# Fitting a nanobody to a DUF35 protein

The most distinctive residue of this site was an arginine on one of the target's loops, which met a cluster of charged and polar side chains on the binder. The target was a DUF35 domain-containing protein from Prauserella shujinwangii, and the binder was a nanobody of 115 residues.

Target sequence: MTSPLRVIGADRVDIEGDQVSLLITRCLDCASSWFPAREQCSRCGGTRVDGDRISGQGTVYASTTVHIGAGAFPTPYALSYVDVEDIRLLAHTRSVRPLAPGTPVVLVLGEVGADGTGALWSYVAVPRTDGEVA

Starting nanobody: QVQLVESGGALVQPGGSLRLSCAASGFTVSKRTVRWYRQAPGKEREWVAGMSYSGSVTSYEDSVKGRFTISRDDARNTVYLQMNSLKPEDTAVYYCNVERFDEYWGQGTQVTVSS

Predicted complex (target, then binder):
Amino acid sequence: MTSPLRVIGADRVDIEGDQVSLLITRCLDCASSWFPAREQCSRCGGTRVDGDRISGQGTVYASTTVHIGAGAFPTPYALSYVDVEDIRLLAHTRSVRPLAPGTPVVLVLGEVGADGTGALWSYVAVPRTDGEVA
Amino acid sequence: QVQLVESGGALVQPGGSLRLSCAASGFTVSKRTVRWYRQAPGKEREWVAGMSYSGSVTSYEDSVKGRFTISRDDARNTVYLQMNSLKPEDTAVYYCNVERFDEYWGQGTQVTVSS
């Protein structure tokens, strides 16, 4: 890589190669988990929290096509709610077509748009087959 | 039908021990956050113990730390609370809670610590 990629939310994830892991908070007061990581539990308000790193493998909860959206992301594009362990997060999908609920996915780095300073990258959901990235 | 059913509540003397059970039917307790709450008469329900989704983190309210142990037996689809060195202040109805997006509560089991 001859120059660094501009990655949306880069401080929220750990990237090794093209694999994306989530940086999360675990509450030591009520055992809830949160993404993005935070200093206070959103369930109980407790501040006794610990960090953890979990795999970006999950399943699609819901997916939809965005036809009118932010100017940096060319439309149409697909967004998916993805369940990773007990966390539900929103991610772009690699394709413009929505994914069926229950589809196994993995989060990888992908280009999602551009602004005046160049290409924008983010973690995107891609279908997986038995431990492989599609 | 989805149910959580607590059992094991009893009258016990101070310093005694009890093991509460929370049996799930209609869903599995594996890969879910599991918690115990208690509610003493005239008080709000309070969190007592929790175990994270993976089971890797357990946590306890300060007054029970070192005396109570939460556990989960995935094969028996059951959550436990081992309560040792019981005090009169532990008298309450104890509720099991299991969550992954959807949240389930048990009906409660009465624990009474009295001499």

Residues are numbered sequentially along each chain, without an antibody numbering scheme. All structures and binding changes here were computed rather than measured, and reflect how a structure prediction model rated each variant's interface.

That arginine was the target's Arg43. In the starting model it formed salt bridges with the binder's Glu99 and Glu103 in CDR3 and a hydrogen bond with framework Tyr37, while the binder's Arg35 lay close by despite its like charge. The target's stretch from Arg26 to Ser32 met CDR1, CDR2 and framework Trp47, and its patch from Asp83 to Arg88 met residues from all three CDRs. Each variant was made from the best design at that point, called the parent, and compared with it.

Variant 1. S59R changed a CDR2 serine that rested against the target's Leu28 and hydrogen-bonded to its backbone. The prediction put this variant behind the parent, and serine stayed. The model could not place the binder with confidence, so there were no new contacts to interpret. A long, charged side chain may have been a poor fit where a short one had sat close to the target's main chain.

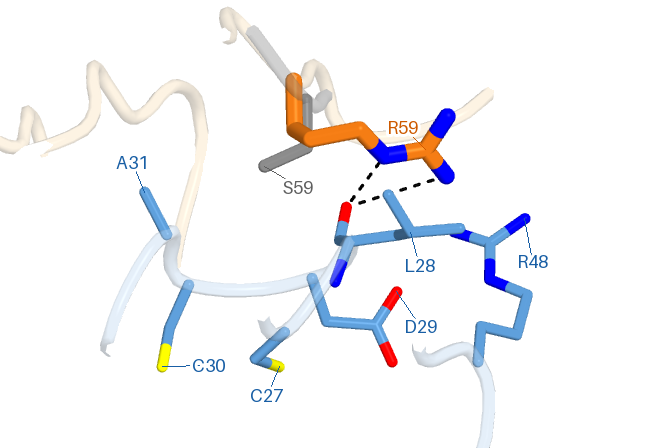
S59R near the target's Leu28, Asp29 and Cys30, with the old side chain in gray, the new one in orange and target residues in blue. Throughout, dashed lines are the polar contacts of just the one model drawn; the text goes by what most predictions agree on, which may be fewer bonds.

Variant 2. S52L put leucine in place of a CDR2 serine that only grazed the target's Arg26 and Ala31. With this change, the binder was expected to grip far more loosely than the parent, and it was dropped. No dependable binding pose emerged. A light contact need not mean there is a cavity to fill, and the branched leucine probably needed more room than was available.

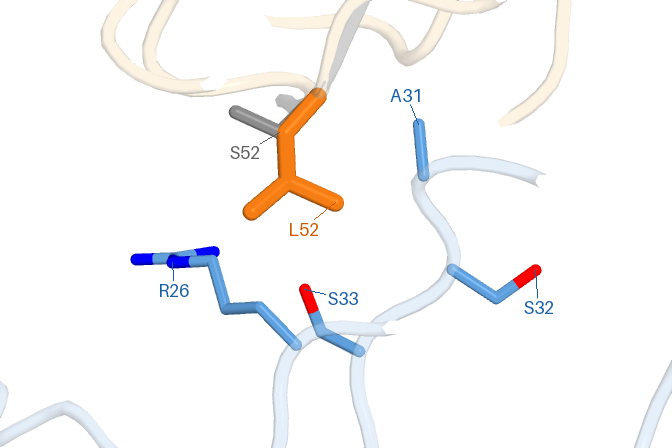
S52L laid onto the parent's pose, beside the target's Arg26, Ala31, Ser32 and Ser33.

Variant 3. S52G removed that same side chain, with its faint contacts to the target's Arg26 and Ala31. Next to the parent, this variant was predicted to bind better, and it became the new parent. Gly52 only brushed Ala31, but its neighbours gained contacts: the binder's Ser56 now lay against Arg26 and hydrogen-bonded to it, and Val57 reached the target's Leu28. The binder's Thr33 lost a hydrogen bond to the target's Asp86. Together with the leucine result, this suggested that less bulk at position 52 let CDR2 settle against the target.

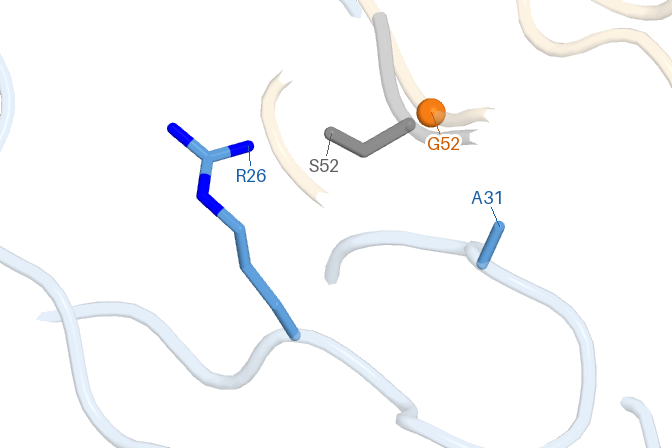
S52G with the target's Arg26 and Ala31.

Variant 4. T33Y replaced a CDR1 threonine that sat against the target's Ala31. The change sharply impaired predicted binding and was not kept. The model gave no trustworthy arrangement of the two proteins. Threonine against alanine is a close fit between small side chains, and an aromatic ring may have held the surfaces apart.

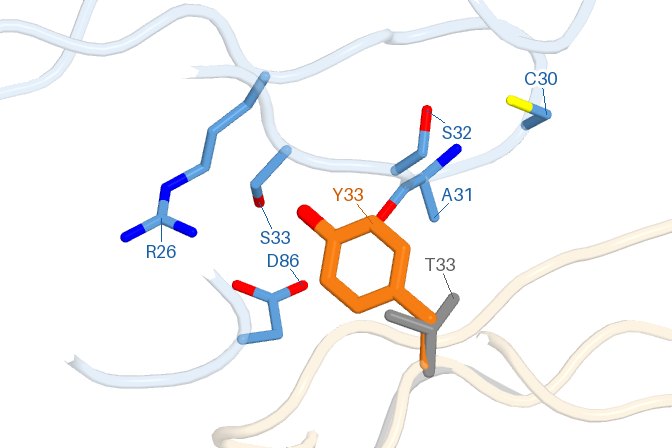
T33Y laid onto the parent's pose, with the target's Cys30, Ala31, Ser32 and Asp86.

Variant 5. E99V exchanged the CDR3 glutamate that formed a salt bridge with the target's Arg43 for a valine. In the calculation it came out far behind the parent, so glutamate stayed. The binder's placement became uncertain. Valine cannot pair with an arginine's charge, and the binder's Glu103 was apparently not enough to make up for it. Glu99 may also have offset the repulsion between Arg43 and the binder's nearby Arg35.

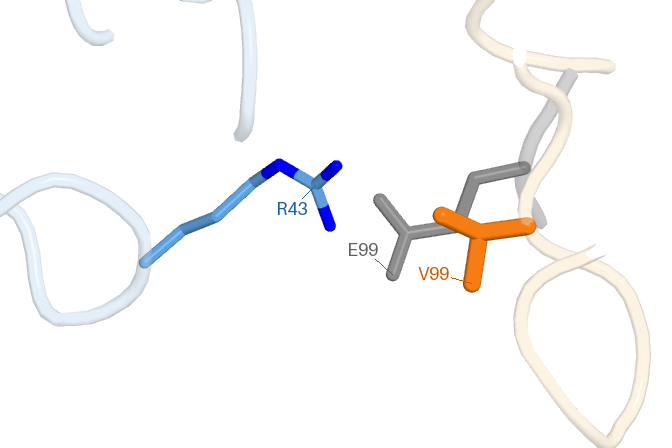
E99V laid onto the parent's pose, next to the target's Arg43.

Variant 6. E99R reversed the charge of the same glutamate, the salt-bridge partner of the target's Arg43. The modelled grip was far looser than the parent's, and the change was discarded. Again the complex had no reliable pose. An arginine here would add positive charge to a spot that already held Arg43 and the binder's Arg35. Since a neutral replacement also fared badly, losing the acid was the likely common cause.

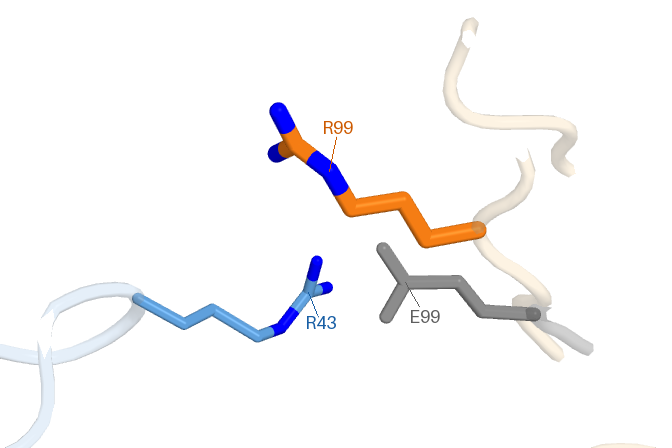
E99R laid onto the parent's pose, with the target's Arg43.

Variant 7. S59T added a methyl group to the CDR2 serine that touched the target's Leu28 and hydrogen-bonded to its backbone. This variant was predicted to bind better than the parent and took its place, carrying S52G along. Thr59 still leaned on Leu28, though without the hydrogen bond, and the binder's Val57 traded its contact with Leu28 for one with the target's Ala31. The contacts did not clearly explain the gain. Threonine may have offered a little more nonpolar surface to the leucine while staying compact, as arginine had not.

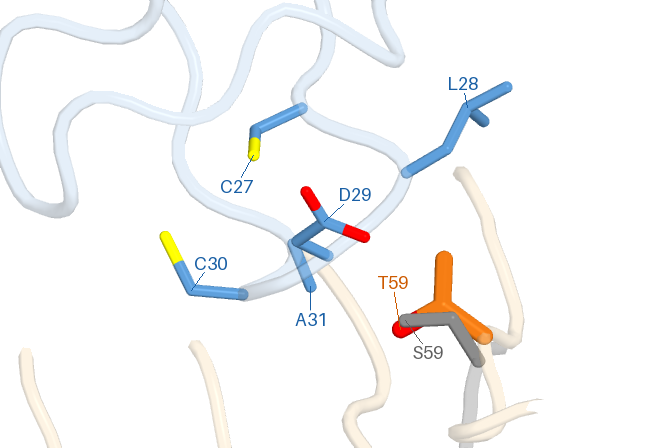
S59T beside the target's Leu28, Asp29 and Ala31.

Variant 8. T33R changed the CDR1 threonine, which in this parent touched the target's Ala31 and once more hydrogen-bonded to its Asp86. The change greatly weakened computed binding, and the parent stood. The model settled on no convincing complex. An arginine near an aspartate could in principle form a salt bridge, but it has to fit first, and its length probably counted against it beside Ala31.

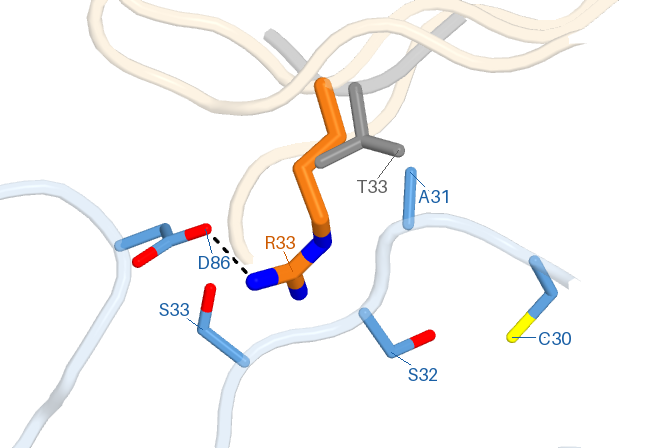
T33R among the target's Ala31, Ser32, Ser33 and Asp86.

Variant 9. T33W put the largest side chain in place of that threonine, the neighbour of the target's Ala31 and Asp86. It was forecast to fall far behind the parent and was set aside. Its pose was too uncertain to read. Tyrosine, arginine and tryptophan differ in chemistry but are all much bigger than threonine, which made crowding the simplest explanation for all three.

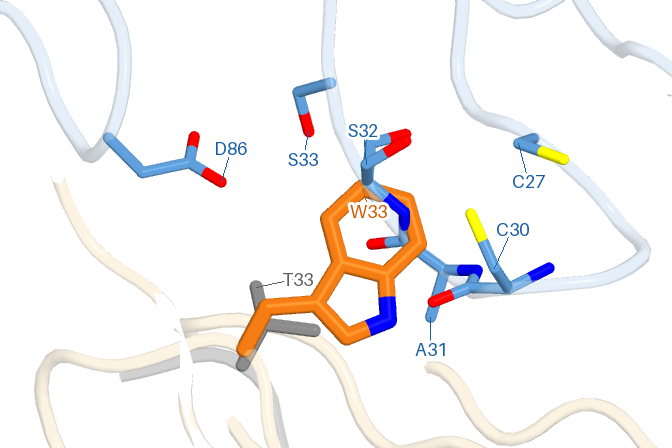
T33W laid onto the parent's pose, with the target's Cys30, Ala31, Ser32 and Asp86.

Variant 10. Y53W enlarged a CDR2 tyrosine that lay against the target's Glu85 and Asp86. The binder was expected to hold the target far more loosely than the parent did, so tyrosine was retained. No credible docking was found. Tryptophan is also aromatic, but its wider ring system and differently placed polar group may not have suited this acidic loop.

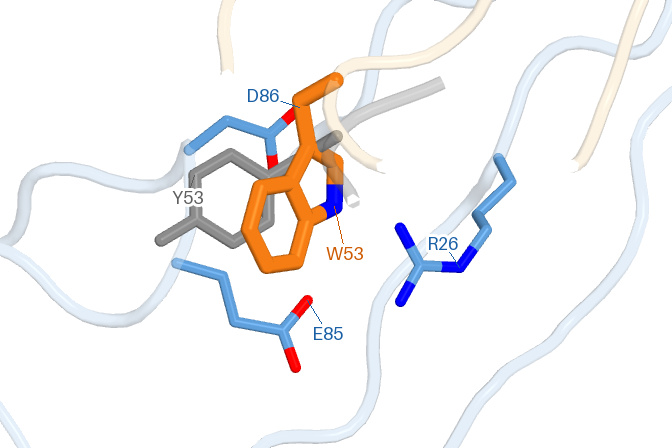
Y53W near the target's Arg26, Glu85 and Asp86.

Variant 11. Y53R swapped the same tyrosine, resting on the target's Glu85 and Asp86, for a positively charged residue. Compared with the parent, its predicted binding was far worse, and it was not carried forward. The model was unsure where the binder belonged. Opposite charge alone was evidently not enough, perhaps because a flexible arginine could not reproduce the shape of the tyrosine.

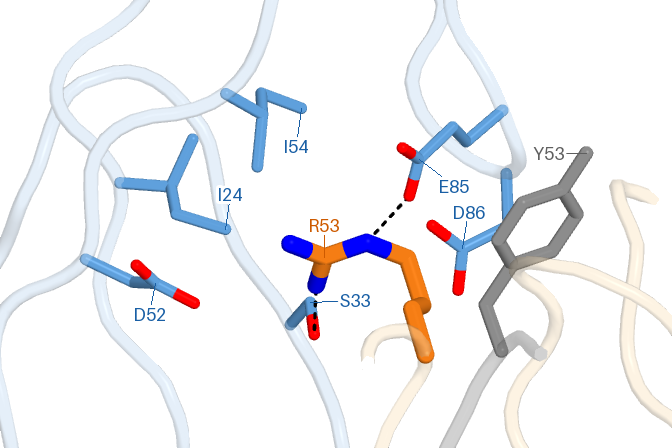
Y53R with the target's Ile24, Asp52, Glu85 and Asp86.

Variant 12. N97W replaced an asparagine at the base of CDR3 that made only glancing contact with the target's Arg43. The change did severe harm to modelled binding and was rejected. It left no well-defined pose to examine. Tryptophan can stack against arginine, but here its bulk may have disturbed the polar residues already gathered around Arg43.

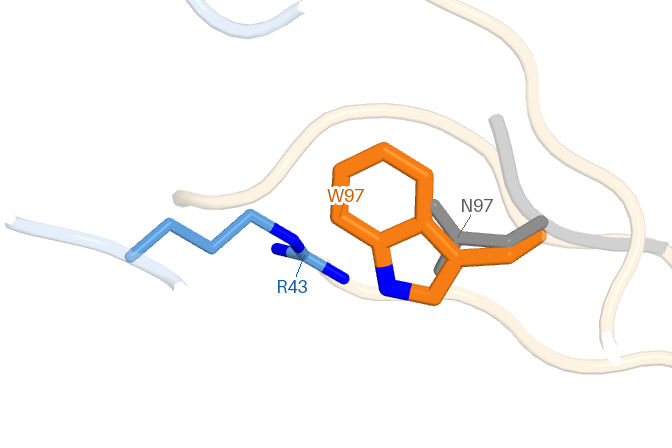
N97W laid onto the parent's pose, beside the target's Arg43.

Variant 13. S54G removed the side chain of a CDR2 serine that had no lasting contact with the target. The prediction placed it far ahead of the parent, and it became the new parent, with S52G and S59T retained. Gly54 made no consistent contact either, and none was gained or lost elsewhere, so contacts did not account for the result. Glycine can adopt backbone angles that are costly for other residues, and it may have eased the CDR2 turn next to Tyr53.

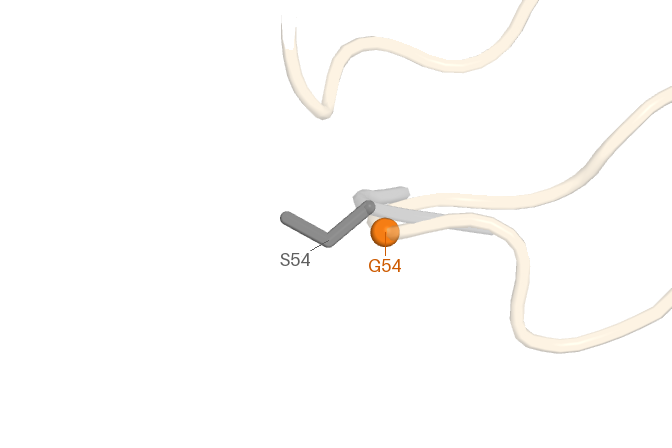
S54G, with no target residue close enough to be drawn.

Variant 14. F101E changed the CDR3 phenylalanine that nestled against the target's Asp83, Asp86, Ile87 and Arg88. Its expected grip was far weaker than the parent's, and phenylalanine stayed. The model could not position this variant reliably. Glutamate might have paired with Arg88, but it gave up a broad nonpolar face and brought negative charge toward the aspartates, and either could explain the loss.

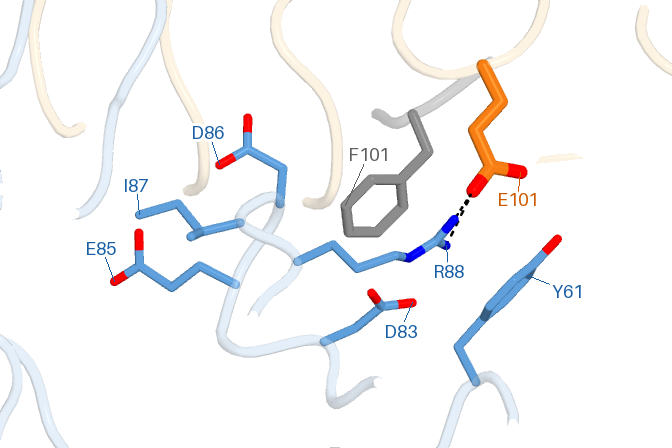
F101E facing the target's Asp83, Asp86, Ile87 and Arg88.

Variant 15. Y53F removed only the hydroxyl from the CDR2 tyrosine that touched the target's Glu85 and Asp86. Against the parent, this variant was predicted to bind far worse, and it was dropped. Phe53 kept those neighbours and also touched the target's Ile24, Arg26, Ser33, Ile54 and Ile87, with a hydrogen bond from its backbone to Arg26. The binder's Lys31 and Thr33 gained hydrogen bonds to Asp86. However, the binder's Arg35 and Trp47 no longer pressed against the target's Cys30, and Trp47 lost its hydrogen bond to the backbone of the target's Asp29. The more hydrophobic ring may have drawn the binder into a shifted position at the expense of that loop. With tryptophan and arginine also faring badly, both the shape and the polar tip of tyrosine seemed to matter.

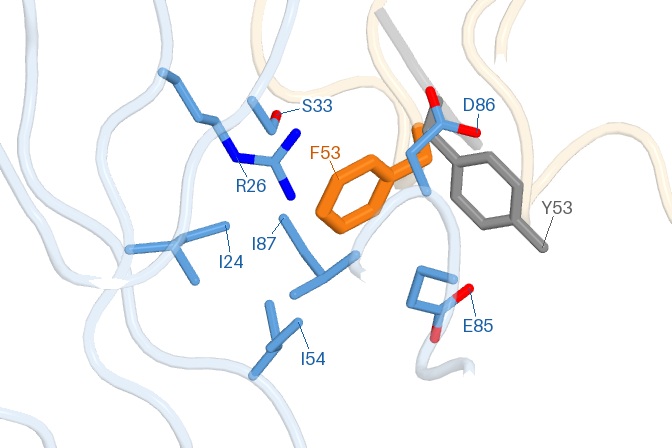
Y53F among the target's Ile24, Arg26, Ile54, Glu85, Asp86 and Ile87.

Variant 16. T33R was tried again, now with Gly54 present, in a parent where Thr33 touched the target's Ala31 without a hydrogen bond to Asp86. It heavily impaired predicted binding once more and was not kept. No reliable pose was obtained, which suggested that the change in CDR2 had opened no room for a long side chain here.

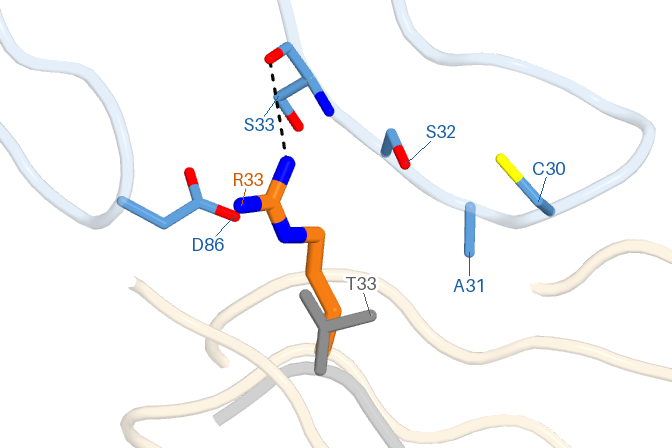
T33R in the Gly54 parent, near the target's Ala31, Ser32, Ser33 and Asp86.

The best design was variant 13, which combined S52G, S54G and S59T, all in CDR2. It was predicted to bind far better than the starting nanobody, and its interface was modelled with confidence.

Final nanobody: QVQLVESGGALVQPGGSLRLSCAASGFTVSKRTVRWYRQAPGKEREWVAGMGYGGSVTTYEDSVKGRFTISRDDARNTVYLQMNSLKPEDTAVYYCNVERFDEYWGQGTQVTVSS

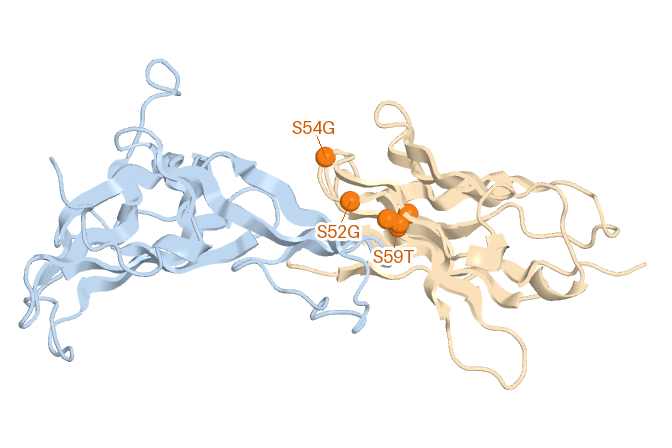
The final complex, with the target in pale blue, the binder in pale orange and the side chains that differ from the start as orange spheres.

So what did this target want from a binder? At its Arg43, the predictions favored an acid at binder position 99, with neither valine nor arginine able to stand in. At its patch from Asp83 to Arg88, they favored tyrosine at binder position 53, where even phenylalanine fell far short, and phenylalanine over glutamate at 101. Along its stretch from Arg26 to Ala31, they favored compact side chains: threonine at 33 and 59, and glycine at 52. Glycine was also preferred at 54, away from the target.

Other binder residues supported the final model but were never varied. Tyr37 and Glu103 engaged Arg43, Arg35 and Trp47 held the backbone at Cys30 and Asp29, Ser56 and Val57 met Arg26, Asp62 paired with Arg48, and Arg100 bonded to the backbone of Glu85. The predictions argued against bulky side chains at 33, 52, 59 and 97, and against adding an arginine simply because an acidic target residue was near. They favored keeping the charged and aromatic anchors and making small changes in CDR2.